The target is sister chromatid cohesion protein PDS5 homolog A from rosids, possibly a single domain of it.

Target sequence: MDQSALQLVSEIGTNLRRQARPNKDFIVKSLRQAASSLSQLEQASSPEALKKLKPLTEAIVHGLLQHRDKDVRLLVAICVTEMFRVMAPEPPFVDKYLRDVFKLILSTFTELADTASPLFSRRAKIAETVARCKCCVIVGY

Starting minibinder sequence: QKDPLDLLFNFAESFDKLFKSYHSKRMTEIWEDMLDEIIDIARRIKSSNSSDGSEEADEAIDKLAEWRDRRRRLKQ

In silico complex, binder last:
């Protein structure tokens, strides 16, 4: 378990929650850093990992799931997917948010049919990350 | 270059297994609704492609529909 990466994710979540209405540039920078830090984590479903991820999951469910900006939505989908991988088989969100979380992820797949989009390559990367992450190997055992 | 339908199917397969592990009626209902949406997305991707992926697309869509129908029967 990389404790430095996990601590950085906790700090990013805390900082996102501290601002009542963060501007887009701060959100995008924060989520890029969170996605990078999350990608360094191995699967480690533990109480400590869940506690450290909680500031970010709370920031996401209390504002970012409904964000209208496509870049923000793509970055949230990456972060959420990584959190599902890290925490598998323990859900990283409480039940009442799961429908909205999955609707956000699926909205990134809705645009895969438009292969001419300038965002296609990035959307395909998100889908590839989800499809090939270690949660396939561990989820369902 | 990866086929969008393969990516979507593998995503659905991973989360189908995950939702099985939750063993919850509410989680099953959520995932069943998401499977309906995934099938719609898969059909849109198929209709955008006019080439050799069509037969594989039909197989993937049929598998997704089978998973949804199986979960509906188990829920009842």
């Amino acid at each position: 378990m990389d404790q430095s990466a996990l601590q950085l994710v906790s700090e990013i979540g805390t900082n996102l929650r501290r601002q009542a209405r963060p501007n887009k540039d701060f959100i995008v920078k924060s989520l890029r850093q969170a996605a990078s830090s999350l990608s360094q984590l191995e699967q480690a479903s533990s109480p400590e990992a869940l506690k450290k991820l909680k500031p970010l999951t709370e920031a996401i469910v209390h504002g970012l799931l409904q964000h209208r900006d496509k870049d923000v939505r793509l970055l949230v989908a990456i972060c959420v997917t990584e959190m599902f991988r890290v925490m598998a088989p323990e859900p990283p969100f409480v039940d009442k948010y799961l429908r909205d979380v999955f609707k956000l992820i699926l909205s990134t797949f809705t645009e895969l049919a438009d292969t001419a989009s300038p965002l296609f390559s990035r959307r395909a990367k998100i889908a590839e990350t989800v499809a090939r992450c270690k949660c396939c190997v561990i989820v369902g055992y | 270059q990866k086929d969008p339908l393969d990516l979507l199917f593998n995503f659905a397969e991973s989360f189908d297994k995950l939702f099985k592990s939750y063993h919850s009626k509410r989680m099953t209902e959520i995932w069943e609704d998401m499977l309906d949406e995934i099938i719609d997305i898969a059909r849109r991707i198929k209709s955008s492609n006019s080439s050799d992926g069509s037969e594989e697309a039909d197989e993937a869509i049929d598998k997704l529909a089978e998973w949804r129908d199986r979960r509906r029967r188990l829920k009842q």

All structures and binding effects described here are computed, and none has been measured.

What does L18F/M34E/I41F do to the starting binder? L18, in its first helix, rests on the target's F84 and P89. In its second helix, M34 lies against target F102 and L106, and I41 against L106, F109 and T110.

Result: Predicted affinity falls sharply, and the starting sequence remains the working design. The variant cannot be placed reliably, so its contacts are unknown. A charge facing nonpolar residues may be costly, and the larger rings may not fit.

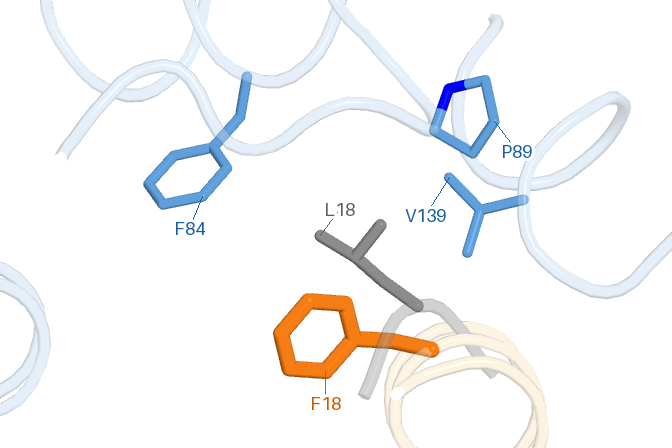
L18F, laid onto the earlier pose near target F84, P89 and V139, with the old side chain gray, the new one orange and target residues blue. Each close-up shows one of several predicted models, with close polar atoms joined by dashes; the text follows the consensus of the predictions, so the two can differ.

How does S14D/E37Q compare? The binder's S14, in the first helix, only grazes target V130, A131 and C135, while E37, in the second, touches target L106.

Result: This design scores below the working design and is set aside. D14 sits loosely by target A131 and K134, and Q37 still meets L106. Aspartate may pay to shed water without gaining a firm partner, though the lost charge at 37 could also matter.

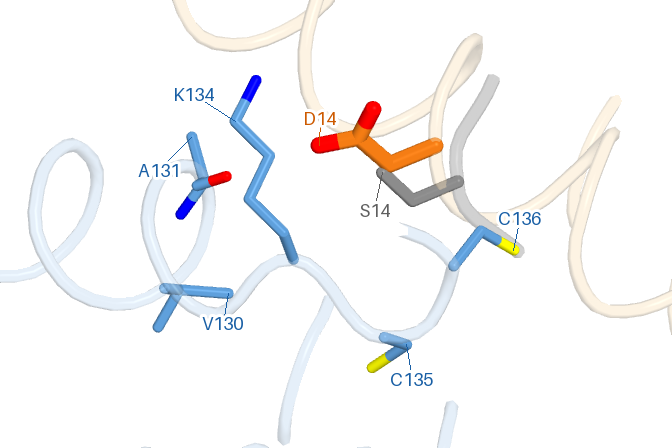
S14D beside target V130, A131, K134, C135 and C136.

What about S14N/N49Y? The binder's S14 has only that light contact, and N49, in a loop, has no lasting partner on the target.

Result: Predicted binding is improved, and this becomes the working design. N14 hydrogen-bonds to the backbone of target A131 and C133, while binder L7 and F11 gain contact with A131. Y49 stays clear of the target, so the new hydrogen bonds are the likelier cause, although the changes are not tested apart.

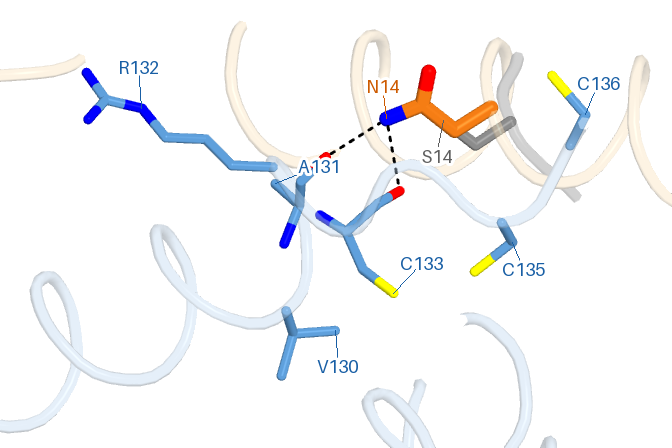
S14N with target V130, A131, R132, C133, C135 and C136.

What follows from F11W/K17F/D33L? In the first helix, F11 nestles among target F102, I105, L106, F109, V130 and A131, and K17 touches target C136. In the second, D33 forms a salt bridge with target R99.

Result: The design is predicted to bind worse and is not kept. W11 retains the old neighbours except F102, F17 meets target V139, and L33 has no partner. Losing the salt bridge is a plausible cost, and tryptophan may suit the site less well than phenylalanine.

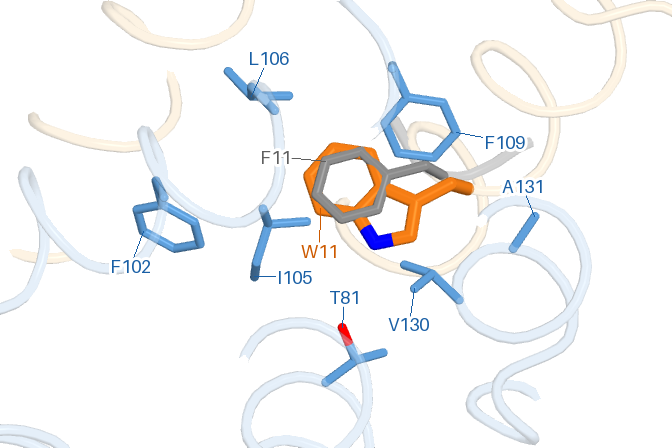
F11W among target T81, F102, I105, L106, F109, V130 and A131.

How does the binder respond to F15M/Y22M? F15, in the first helix, contacts target F84, F102 and C135. Y22, in the loop after it, lies along target P89, E90 and P91.

Result: Predicted binding is greatly reduced, so both rings stay. M15 reaches only F102, M22 touches F84 and P89, and binder L7 and F11 lose contacts too. Flexible methionines probably replace poorly the flat surfaces that rings offer to prolines and other aromatics.

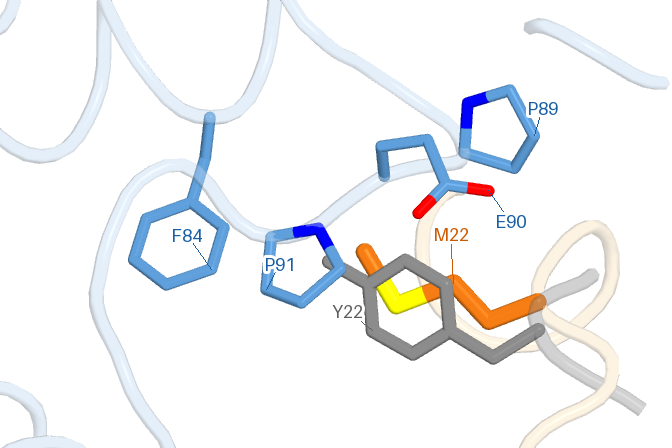
Y22M near target F84, P89, E90 and P91.

What is the effect of L8K/K17S? Both sit in the binder's first helix, L8 against target F109 and K17 against target C136.

Result: The pair scores far below the working design and is dropped. The binder adopts a different pose, with K8 just brushing target R122 and S17 making no lasting contact. A charged lysine is probably hard to bury against F109.

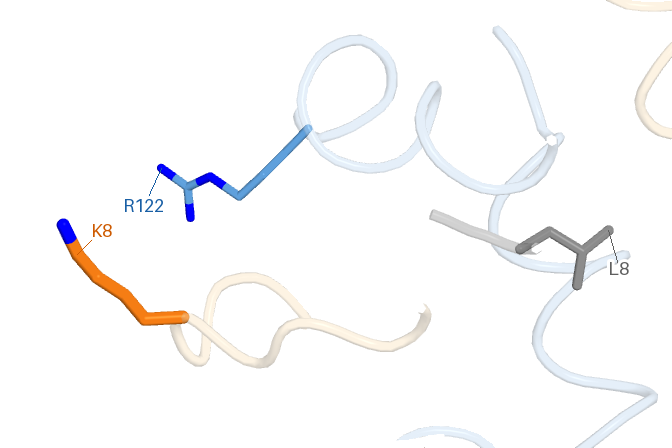
L8K near target R122, with the old binder laid onto the new pose.

Where does S21T/I30R lead? The binder's S21, late in the first helix, skims target P89, and I30, in the second, leans on target L98 and R99.

Result: Predicted affinity falls, and the working design stands. T21 settles against P89, but R30 leaves L98 and brings its positive charge close to R99. Repulsion and lost nonpolar contact likely outweigh the gains, which include a salt bridge from binder K2 to target E128.

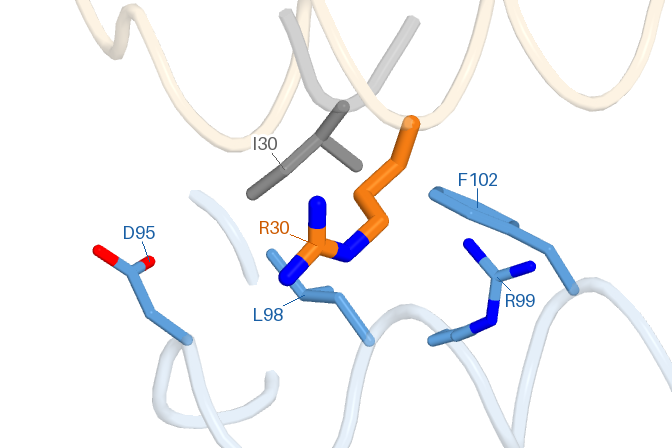
I30R beside target D95, L98, R99 and F102.

How does L7F/K17R/I41R fare? In the first helix, L7 touches target A127, E128 and A131, and K17 touches C136. In the second, I41 covers target L106 and F109.

Result: These changes are expected to reduce affinity greatly and are discarded. The pose shifts: F7 moves to target F109 and L112, R17 loses contact, and R41 meets only T110. Binder L8 also leaves F109. Extra bulk at 7 or a charge at 41 may disturb the fit around this nonpolar patch.

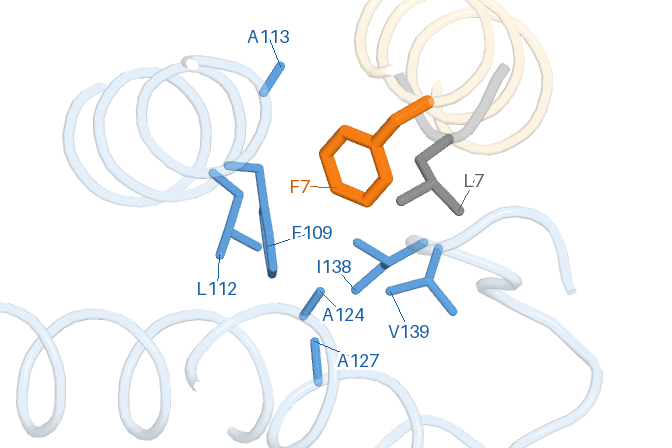
L7F with target F109, L112, A113, A124, A127, I138 and V139.

What happens with F15H/K17F/Y22L? The binder's F15 contacts target F84, F102 and C135, K17 contacts C136, and the loop residue Y22 lines P89, E90 and P91.

Result: The design is predicted to bind much worse and is left behind. H15 turns to target K134 and C136, F17 finds Y141, and L22 loses the target. Binder N14 also gives up its hydrogen bond to C133. Again, removing the native rings at 15 and 22 seems to weaken the hold around target F84 and P89.

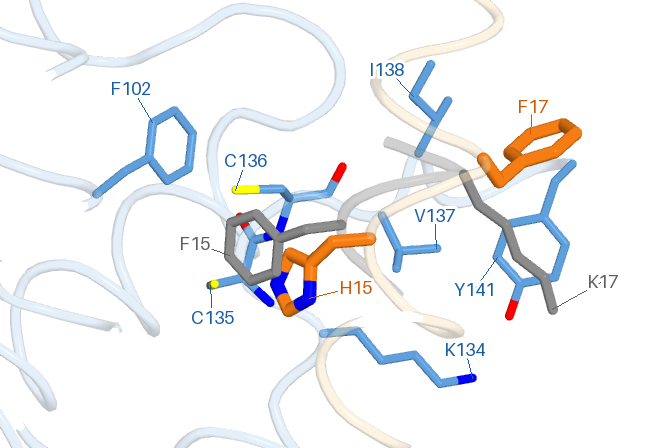
F15H and K17F with target F102, K134, C135, C136, V137, I138 and Y141.

What does F15R/K20L/D33E bring? The binder's F15 sits against target F84, F102 and C135, K20 in the same helix has no regular partner, and D33 pairs with target R99.

Result: It scores below the working design, which is retained. R15 touches only target V130, L20 remains unengaged, and E33 preserves the salt bridge. The likeliest cost is exchanging a nonpolar ring for a charged chain at 15.

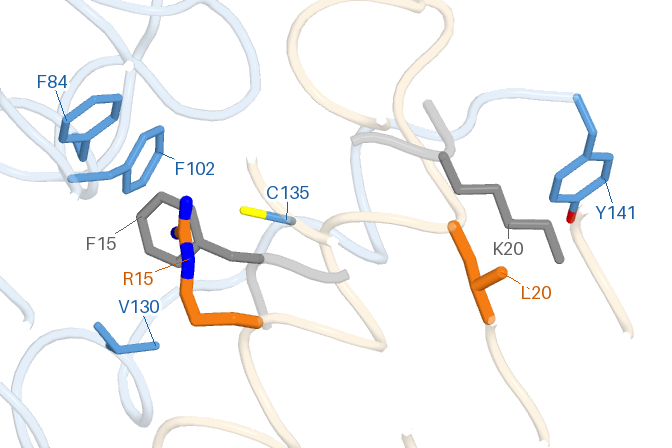
F15R and K20L with target F84, F102, V130, C135 and Y141.

How do the first-helix changes N14D/K17F/K20I play out? N14 hydrogen-bonds to the backbone of target A131 and C133, K17 touches C136, and K20 makes no consistent contact.

Result: Predicted binding is reduced, and the changes are not adopted. D14 only skirts target A131, K134 and C136, F17 meets I138, and I20 stays free. Unlike asparagine, charged aspartate cannot donate a side-chain hydrogen bond to a backbone carbonyl, which may explain why it forms none here.

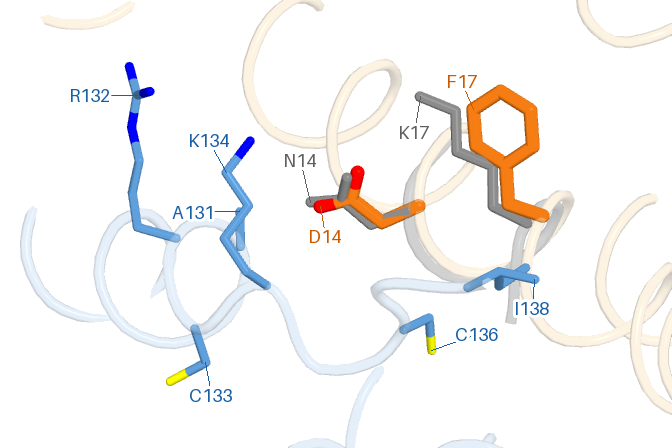
N14D and K17F with target A131, R132, C133, K134, C136 and I138.

What comes of L7M/K17R? The binder's L7 lies against target A127, E128 and A131, and K17 against target C136.

Result: Predicted binding is essentially unchanged, so the working design stays. M7 and R17 keep the same partners, probably because each resembles the residue it replaces. This suggests that K17R alone does not account for the large drop with L7F/K17R/I41R.

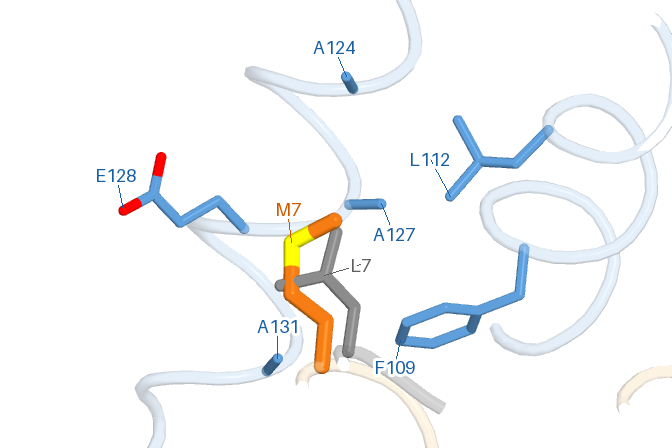
L7M among target F109, L112, A124, A127, E128 and A131.

What does N14S/W31G/M34T do? The binder's N14 bonds to the target backbone at A131 and C133. In the second helix, W31 touches target F102, and M34 touches R99 and F102.

Result: Predicted affinity falls steeply, and the design is set aside. No dependable binding pose emerges. Serine at 14 is compatible with the starting pose, so suspicion rests on the other changes: glycine removes a large ring and tends to destabilize helices, and threonine offers less nonpolar surface.

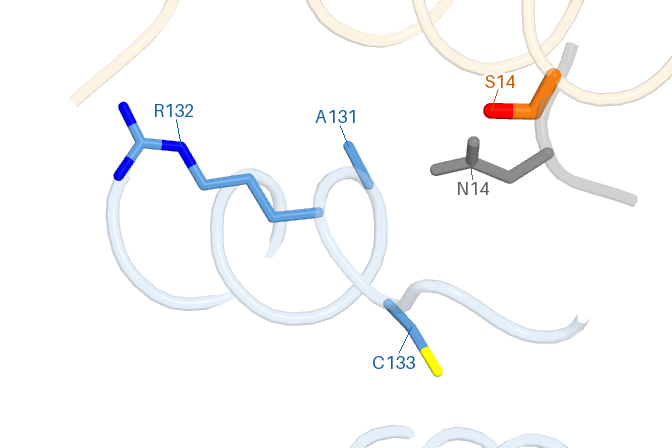
N14S, laid onto the earlier pose beside target A131, R132 and C133.

How does I30L/R44Y, in the second helix, compare? I30 rests on target L98 and R99, and R44 lightly touches target T110 and A113.

Result: It scores about level with the working design and is not carried forward. L30 keeps the same partners, and Y44 lies more closely on T110 and A113, while binder W31 loses F102. Leucine appears to substitute adequately, and the added contact at 44 brings no net predicted gain.

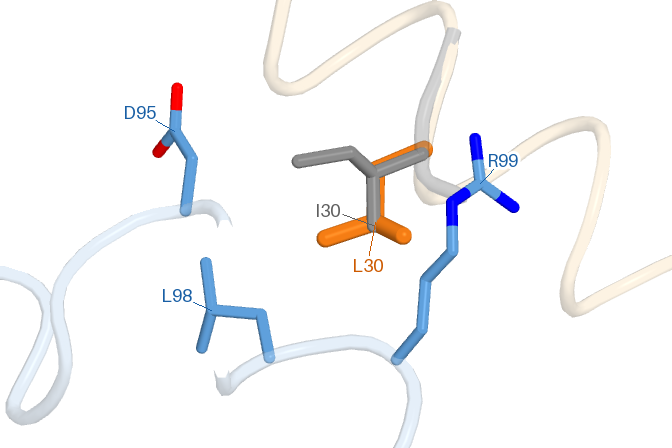
I30L beside target D95, L98 and R99.

What is the outcome of N10E/M27L? The binder's N10, in the first helix, grazes target A131, and M27, early in the second, contacts target P91 and L98.

Result: The pair is expected to enhance affinity and joins the working design. E10 lies along target R132 and forms a salt bridge with it, while L27 moves to F102. Binder F19 gains target F84 and Y22 hydrogen-bonds to its backbone, though L7 and F11 lose some contacts. The charge pair, a better fit near F84, or both may be responsible.

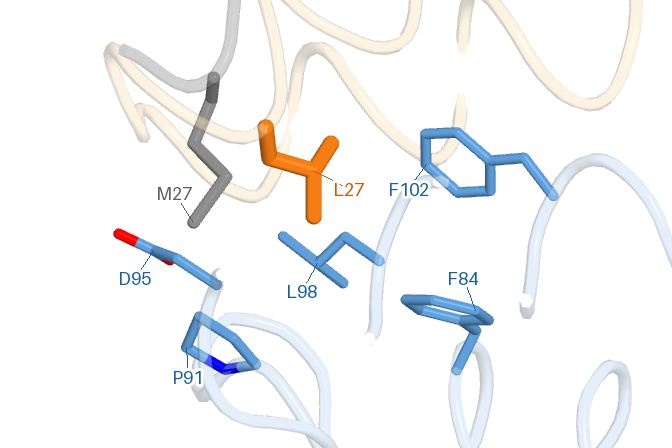
M27L with target F84, P91, D95, L98 and F102.

What about D33E/M34V/E37D, all in the second helix? D33 pairs with target R99, M34 contacts F102 and L106, and E37 touches L106.

Result: This design is predicted to bind better and becomes the working design. E33 keeps the salt bridge, V34 retains F102 and L106, and D37 draws back from L106. Binder L7 regains target A127, and F15 trades C135 for C133. Compact, nonpolar valine may let the helix sit more snugly, but the contacts give no clear explanation.

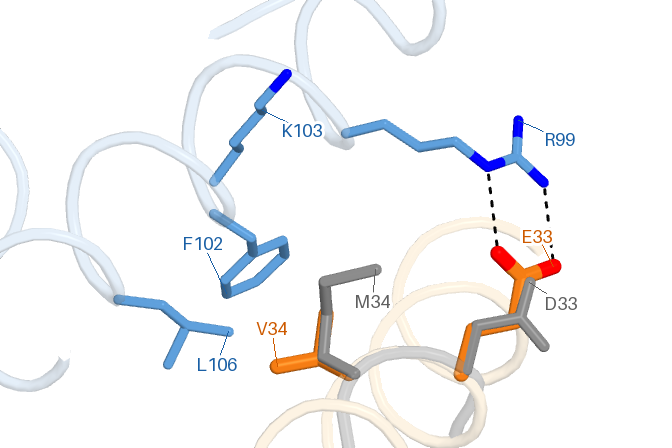
M34V and D33E with target R99, F102, K103 and L106.

How does F19W/R26Y fare? F19, in the first helix, contacts target F84 and F102. R26, in the second, touches target D95 and sits near the like-charged R99.

Result: It scores far below the working design and is not kept. Y26 touches D95 and L98 and hydrogen-bonds to R99, but W19 loses the target, and binder L18 leaves F84. Tryptophan may be too large for the space phenylalanine fills.

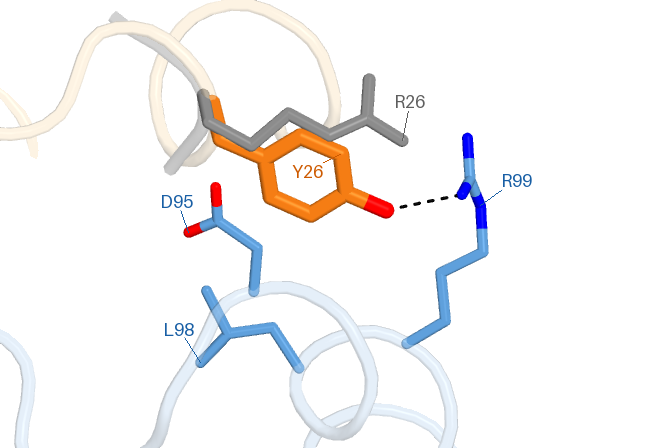
R26Y beside target D95, L98 and R99.

The best design overall carries N10E/S14N/M27L/D33E/M34V/E37D/N49Y. It is predicted to bind far better than the starting binder, and its interface is modelled with confidence.

Final sequence: QKDPLDLLFEFAENFDKLFKSYHSKRLTEIWEEVLDDIIDIARRIKSSYSSDGSEEADEAIDKLAEWRDRRRRLKQ

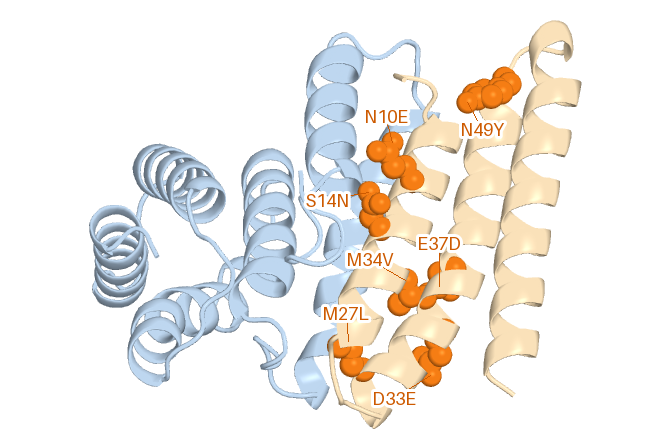
The final complex, with the target pale blue, the binder pale orange and side chains that differ from the start as orange spheres.

For this target, the predictions favor a nonpolar core spread over both binder helices. In the first, they favor phenylalanine at 11, 15 and 19, leucine at 8 and 18, and leucine or methionine at 7, together covering the target surface from F84 across F102 and F109 to A127. In the second, they favor aliphatic residues at 27, 30, 34 and 41, along with W31, facing target L98, F102, L106 and F109. The loop's Y22 lines target A88 to P92.

Around that core, they favor asparagine at binder position 14 for bonding to the target backbone at A131, glutamate at 10 for target R132, and an acidic residue at 33 for target R99. Designs predicted to bind worse carry charges at 8, 15, 30, 34 or 41, larger rings at 7, 11, 18, 19 or 41, aspartate at 14, or replacements for the rings at 15, 22 and 31. Because every change is tested alongside others, these preferences remain inferences.